# Nanobody variants against a bacterial HIT domain-containing protein

The starting design is a 122-residue nanobody that meets its target, a bacterial HIT domain-containing protein, with all three CDR loops.

Target: MNNCMICERIEWIKAGKNPYFVRELNTGYVVIGDHQRIKGYTLFLCKEHATELHFLEPGFRMEFLREMSLVAEAVYNTFRPDKLNYELLGAGTGRHMHWHIFPRRTGDTPAGGPVWSLGAELFEEKYLPGKEELEDLKTQLNRELDKLLMQ

Starting design: EVQLVESGGGVVQPGRSLRLSCAASGFIGFSGTMHWVRQAPGKGLEWIGNIGFGGRTNYNPSLKSLVTISRDDSTNTLYLQMNSLRAEDTAIYYCAREMRHLLYEIVVTISWGKGTLVTVSS

A model of the two together, with the target as the first chain:
Amino acid sequence: MNNCMICERIEWIKAGKNPYFVRELNTGYVVIGDHQRIKGYTLFLCKEHATELHFLEPGFRMEFLREMSLVAEAVYNTFRPDKLNYELLGAGTGRHMHWHIFPRRTGDTPAGGPVWSLGAELFEEKYLPGKEELEDLKTQLNRELDKLLMQ
Amino acid sequence: EVQLVESGGGVVQPGRSLRLSCAASGFIGFSGTMHWVRQAPGKGLEWIGNIGFGGRTNYNPSLKSLVTISRDDSTNTLYLQMNSLRAEDTAIYYCAREMRHLLYEIVVTISWGKGTLVTVSS
């Protein structure tokens, strides 16, 4: 708990100061990923501090998965990728569940492999969005979320 | 690129107070954990404390009663308030930014300022 970077990111959202924050849903928070090497990279952070899906209360678990798929649909509609990659990964201080949603495009990795095959390239400073780009990403995604939530 | 510029150092009499500033740029939302660290002449680095995303502070226990760290998110400025200064507080004071990035693994980047000299002299 005290050394959970997902909880830290959520505290930053609750303080109204997280610039990557897009939208609060019932079970989680939608945020733009820090690095945009894969443009449109989005995360869905679980509100509950839990490391596994099967540790969630069943009703909350089903809603968490439903909302993740809704976020993924918004990402797809916004960024129009060739394929989404869905990743539920965690280690160290990032064990608290958070979905990675990567809008993949043909040729976006040298060998056609998964995003993490890029290694250290993923964290290069040139892939951090500027303020204007970040606001544009958030605005576009939020518009799609608005549409989907009104259905 | 991340830029951290400390200011407010100088010569100050023992027993007085001093506030140092760290102006930050090159990243969005004043993100990350901000640290103050000092280095006295001929000594190693001494961690003073930090302040996290949500404003939570942690301090070196030996300095806790003498220092306060705060942040102003509207100006992207980190502050170190020091009280009851002593000759042994003479040091170069640095701010540093620690950012943990999330992807398939946790990546930590650390950026440092160039420091500001505080001399406590009677």
């Amino acid at each position: 708990m005290n050394n959970c970077m997902i909880c830290e990111r959520i505290e930053w959202i609750k303080a109204g100061k997280n610039p990557y924050f897009v939208r609060e849903l019932n079970t989680g928070y939608v945020v733009i990923g820090d690095h945009q090497r894969i443009k449109g990279y989005t995360l869905f952070l679980c509100k509950e501090h839990a490391t596994e899906l099967h540790f969630l209360e069943p009703g909350f678990r089903m809603e968490f998965l439903r909302e993740m798929s809704l976020v993924a649909e918004a990402v797809y509609n916004t960024f129009r990728p060739d394929k989404l990659n869905y990743e539920l990964l965690g280690a160290g201080t990032g064990r608290h569940m958070h979905w990675h949603i990567f809008p993949r495009r043909t040729g976006d990795t040298p060998a056609g492999g998964p995003v993490w095959s890029l290694g250290a390239e993923l964290f290069e400073e040139k892939y951090l969005p500027g303020k204007e780009e970040l606001e544009d990403l958030k605005t576009q995604l939020n518009r799609e979320l608005d549409k989907l939530l009104m259905q | 690129e991340v830029q951290l510029v400390e200011s407010g150092g100088g010569v100050v009499q023992p027993g007085r107070s001093l506030r140092l500033s760290c102006a930050a740029s090159g990243f969005i939302g004043f993100s990350g954990t901000m640290h103050w660290v000092r280095q006295a002449p001929g000594k190693g680095l001494e961690w003073i404390g930090n302040i996290g995303f949500g404003g939570r502070t942690n301090y070196n226990p030996s300095l806790k009663s003498l220092v306060t760290i705060s942040r102003d998110d509207s100006t992207n400025t980190l502050y170190l308030q020091m009280n009851s200064l002593r000759a042994e507080d003479t040091a170069i004071y640095y701010c540093a930014r620690e950012m943990r990035h999330l992807l398939y693994e946790i990546v930590v980047t650390i950026s440092w300022g160039k420091g500001t000299l505080v001399t406590v002299s009677s």

Numbering is sequential along each chain, with no antibody scheme. All structures and binding outcomes here are computed predictions, not measurements.

The binder's Ser31 (CDR1) and Phe53 (CDR2) rest against Trp12 on a target helix, while its Arg56 and Asp73 form salt bridges with target Glu11 and Lys17. CDR3, from Arg100 to Val107, covers a largely hydrophobic target surface that includes Met5, Leu43, Trp116 and Phe123. Each variant is made from and compared with the reference, the best design so far.

1. After I28F+L103V, the binder is predicted to hold the target more loosely than the reference does. Binder Ile28 normally touches target Pro19, Gly130 and Leu134, and binder Leu103 sits among target Tyr41, Phe102, Leu122 and Phe123. The variant cannot be placed reliably, and the two mutations' effects cannot be separated.

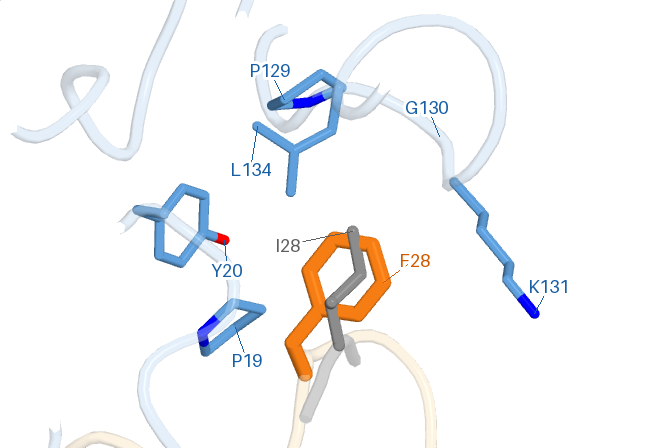
I28F, with the old side chain gray, the new one orange and target residues, including Pro19, Gly130 and Leu134, blue. Dashes in these pictures mark polar contacts in a single prediction; some don't hold up in repeat predictions, and the text doesn't count them.

2. According to the prediction, R100F makes the binder worse at holding the target. Arg100 in CDR3 hydrogen-bonds to target Asn3, lies against Met5 and makes a backbone hydrogen bond to Arg9. Losing its polar side chain may be the cost, though there is no dependable pose to confirm this.

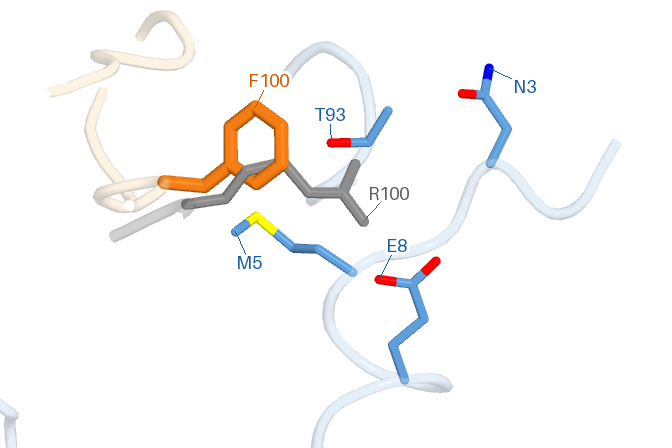
R100F beside target Asn3, Met5, Glu8 and Thr93.

3. G29E+Y104F probably gives a worse binder. Gly29 in CDR1 only grazes target Trp12 and Pro19, while Tyr104 in CDR3 contacts target Leu89, Trp116 and Leu122. Glutamate may not fit where glycine does, but the variant's placement is too uncertain to tell.

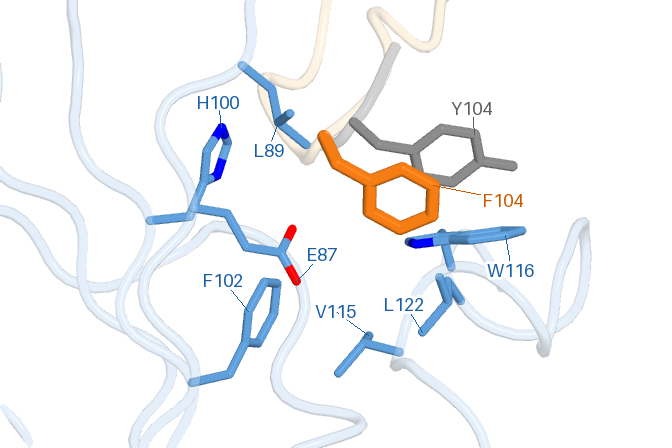
Y104F amid target Glu87, Leu89, Trp116 and Leu122.

4. The modelled interaction of L102E+I106S keeps about the strength of the reference, which stays unchanged. Binder Glu102 leaves target Met5, keeps Leu43 and gains a salt bridge to Arg9 and a backbone hydrogen bond to His100, but approaches the like-charged Asp34. Binder Ser106 trades packing against target Gly92 and Thr93 for a hydrogen bond to the Thr93 backbone. These polar gains may offset lost packing, including much of binder Leu103's.

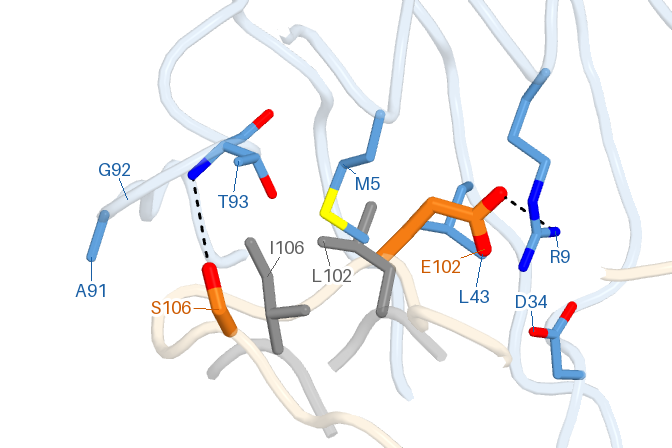
L102E+I106S with target Met5, Arg9, Asp34, Leu43 and Thr93.

5. The expected effect of S31L+F53L on affinity is detrimental. Both original residues lean on target Trp12, and binder Phe53 also reaches target Glu8. Reshaping two neighbours of that ring may spoil the fit, but no trustworthy pose emerges and neither mutation can be singled out.

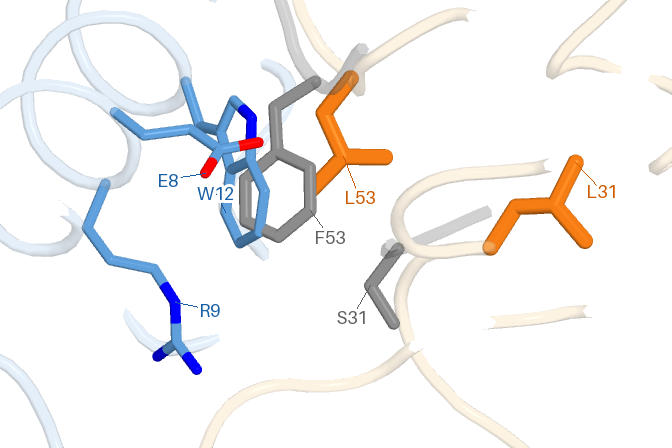
S31L+F53L near target Glu8, Arg9 and Trp12.

6. Given R56N+Y104F, the binder is expected to bind much as before, so neither mutation is kept. Asn56 in CDR2 loses the salt bridge to target Glu11, while binder Phe104 retains target Leu89 and Trp116 but not Leu122. The salt bridge seems dispensable, and the tolerance of Y104F here points to G29E as the problem in variant 3.

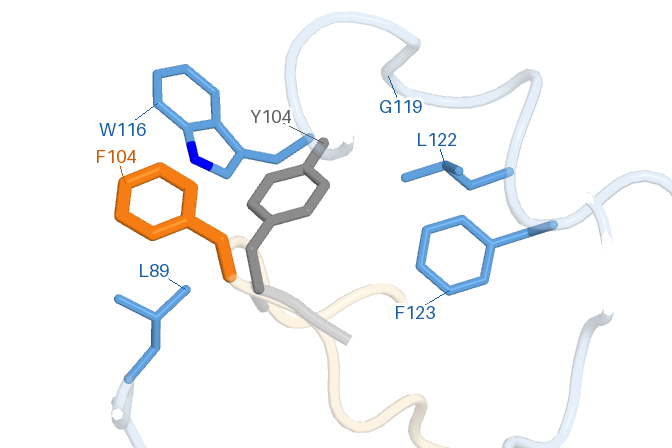
Y104F with target Leu89, Trp116, Leu122 and Phe123.

7. After G54V, the binder is predicted to grip more tightly than the reference does. Gly54 in CDR2 has no lasting contact, whereas valine settles against Glu11, Trp12 and Ala15 on the target helix. The added nonpolar contact probably outweighs the packing that binder Asp73 and Leu103 lose with target Lys17 and Phe102, respectively. G54V is carried forward.

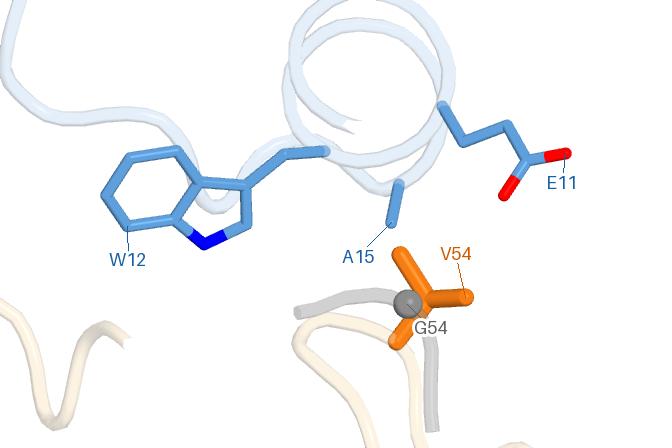
G54V beside target Glu11, Trp12 and Ala15.

8. According to the prediction, S31I makes the binder far worse at holding the target. Where serine touches only target Trp12, isoleucine also reaches Pro19 and Tyr20. Packing grows elsewhere too, but binder His101 and Glu1 lose their hydrogen bonds to target Asp34 and Glu125. The bulkier side chain may push the binder out of position.

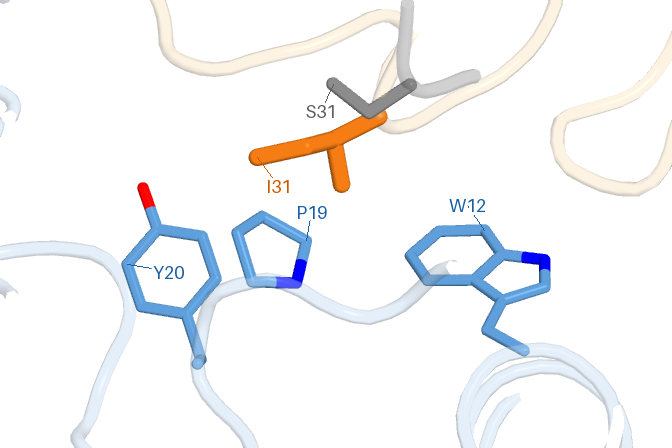
S31I next to target Trp12, Pro19 and Tyr20.

9. F53E probably gives a worse binder. The new glutamate in CDR2 stays on target Trp12 but loses phenylalanine's contact with Glu8. Binder Arg100 also loses its salt bridge to target Glu8 and its hydrogen bond to Asn3. Negative charge near this acidic part of the helix is a plausible cause.

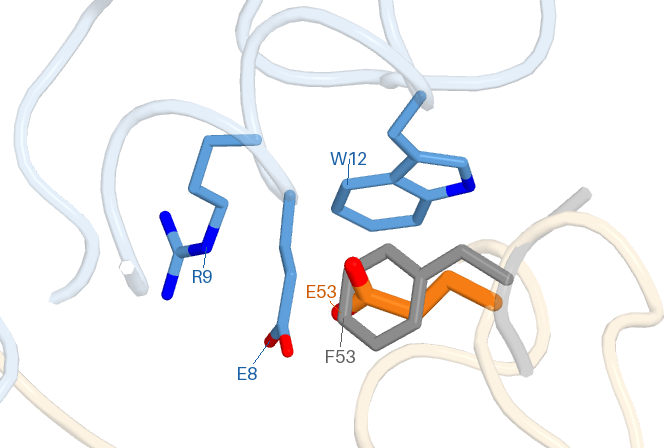
F53E with target Glu8, Arg9 and Trp12.

10. The modelled interaction of S31T+I106D gains strength over the reference. Binder Thr31 keeps target Trp12 and adds Pro19, while binder Asp106 gives up isoleucine's contact, now with target Met5, and finds no stable partner. Threonine may fill a space too tight for isoleucine, but neither mutation is tested alone. Both are carried forward.

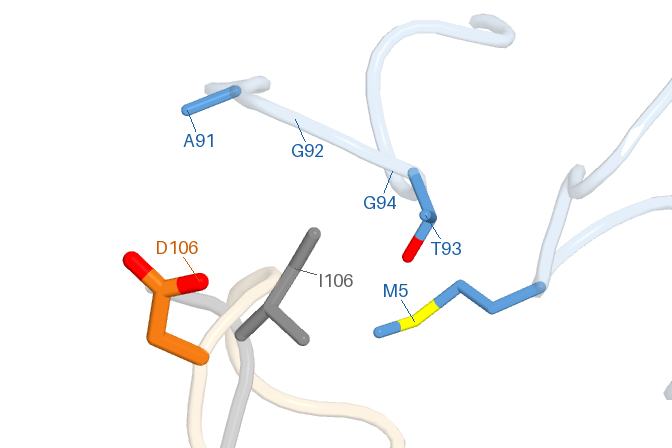
I106D near target Met5, Gly92 and Thr93.

11. The expected effect of G32L on affinity is strongly detrimental. Gly32 in CDR1 just brushes target Trp12, and with leucine the binder has no reliable placement. There may be no room for a large side chain, or the loop may need glycine's backbone freedom.

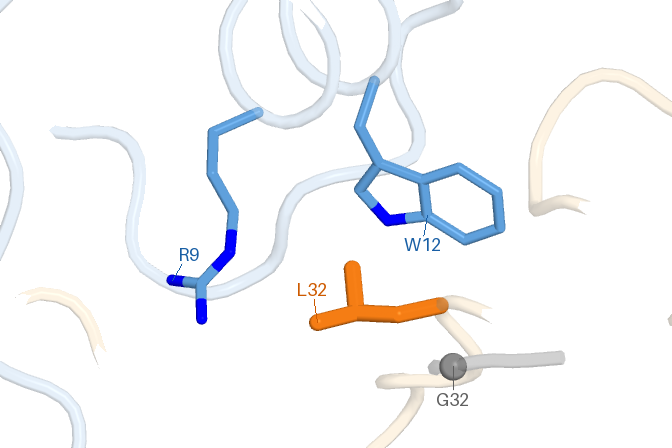
G32L beside target Arg9 and Trp12.

12. Given V54N+Y104V, the binder is expected to bind less well. Binder Asn54 loses valine's hold on target Glu11, Trp12 and Ala15. Binder Val104 exchanges target Trp116 for Leu89 and a backbone hydrogen bond with Ala91. A cost at position 54 would agree with variant 7, although either mutation could contribute.

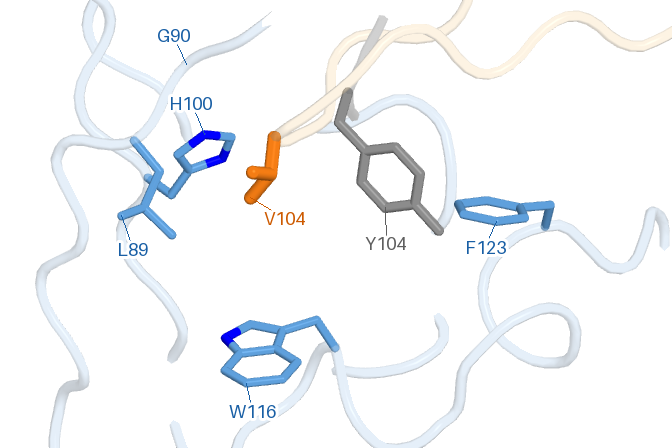
Y104V amid target Leu89, Gly90, Trp116 and Phe123.

13. After I28V+Y104D, the binder is predicted to hold on about as tightly as the reference does, and neither mutation is kept. Binder Val28 retains target Pro19 and adds Leu134, while binder Asp104 moves from target Trp116 to Phe123. New hydrogen bonds from binder Arg100 and Glu105 to target Thr93 and Ala91 may compensate for the missing ring.

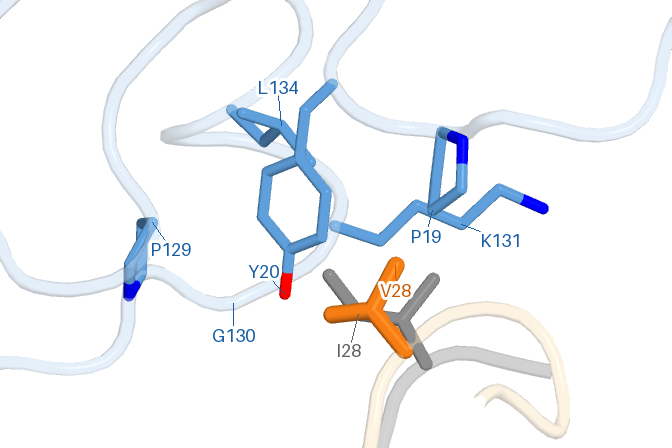
I28V with target Pro19, Gly130 and Leu134.

14. According to the prediction, F53V makes the binder far better at holding the target. Valine keeps target Trp12 and Lys17 but gives up Pro19 and a backbone hydrogen bond to Lys17. Binder Arg71 also no longer sits near the like-charged target Lys17. Less repulsion and a more compact fit may help, though the contacts do not explain so large a gain. F53V is carried forward.

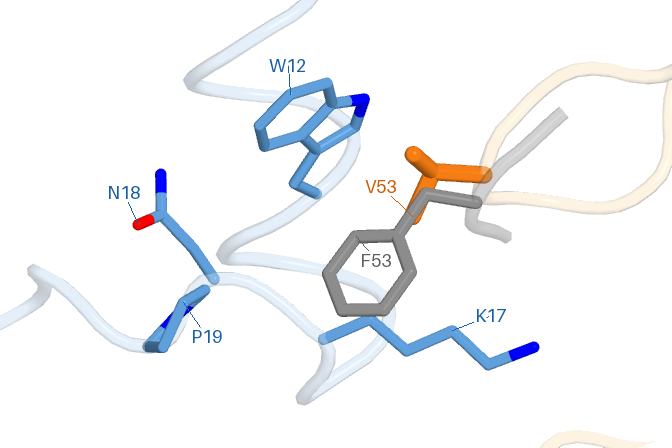
F53V beside target Trp12, Lys17 and Pro19.

15. Y104D alone is probably a neutral change, and it is not kept. In this reference, binder Tyr104 hydrogen-bonds to target Glu87 and nestles among Leu89, Phe102 and Trp116. Aspartate touches only target Phe123, and binder His101 loses its bond to target Asp34. Binder Leu103 gains target His35, but that hardly explains why the losses cost so little.

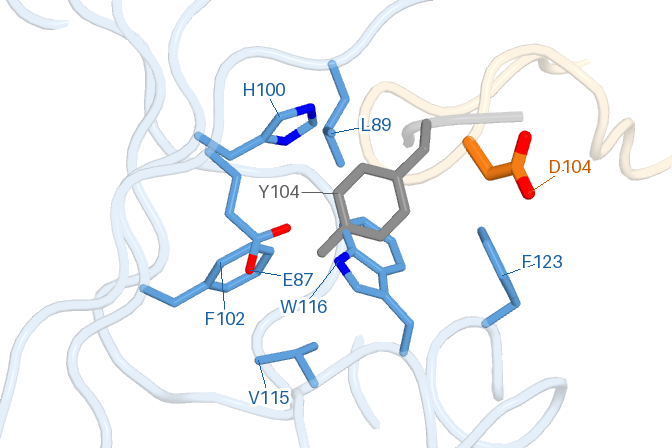
Y104D amid target Glu87, Leu89, Phe102, Trp116 and Phe123.

16. The modelled interaction of V53I+M99L loses strength against the reference. Binder Ile53 keeps target Trp12 and Lys17 and adds a backbone hydrogen bond to the latter. In CDR3, Met99 rests on target Trp12, whereas Leu99 only skims it, and binder Val54 loses that ring too. Poorer coverage of the tryptophan may be responsible, through either mutation.

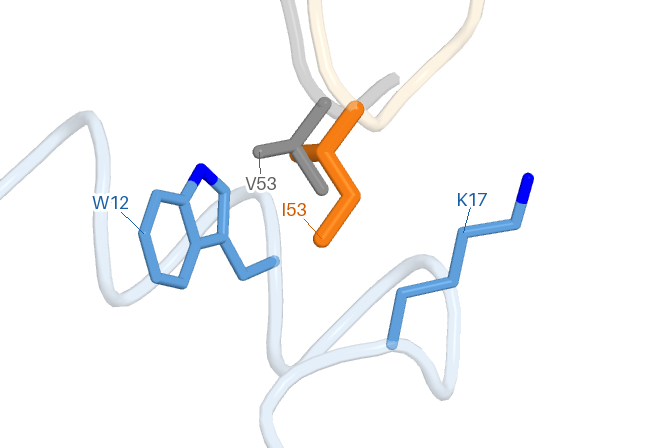
V53I next to target Trp12 and Lys17.

The best design is variant 14, which carries S31T+F53V+G54V+I106D. It is predicted to bind far better than the starting design, with a confidently modelled interface.

Final design: EVQLVESGGGVVQPGRSLRLSCAASGFIGFTGTMHWVRQAPGKGLEWIGNIGVVGRTNYNPSLKSLVTISRDDSTNTLYLQMNSLRAEDTAIYYCAREMRHLLYEDVVTISWGKGTLVTVSS

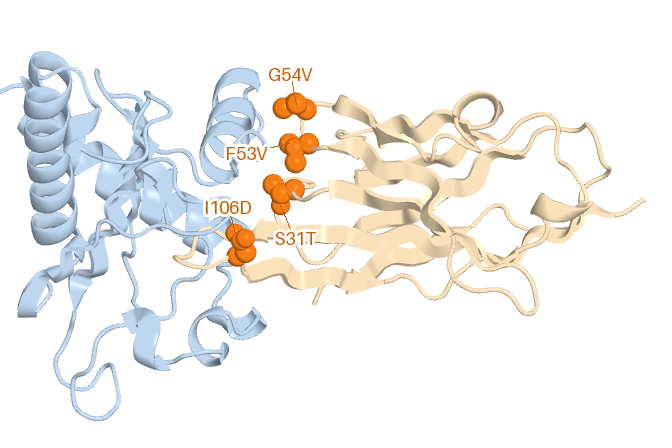
The final complex, with the target pale blue, the binder pale orange and side chains that differ from the start as orange spheres.

The predictions favor a close fit around target Trp12, supplied by binder Thr31, Val53, Val54 and Met99. Compact, nonpolar valines at 53 and 54 have the clearest support, since each helps as a single mutation. Thr31 is supported only together with Asp106, which hydrogen-bonds to target Thr93 in the final model.

CDR3 carries much of the remaining interface. Arginine is favored over phenylalanine at binder position 100, and binder His101 hydrogen-bonds to target Asp34. The binder's hydrophobic Leu102, Leu103 and Val107 cover target Met5, Leu43, Leu122 and Phe123. Binder position 104 accepts aspartate despite tyrosine's extensive contacts, and the salt bridge from binder Arg56 appears optional.

In the binder, the predictions argue against isoleucine at 31, leucine at 32 and glutamate at 53, and less certainly against glutamate at 29 and asparagine at 54. Around target Trp12, they favor modest side chains that fit over larger ones that simply touch more.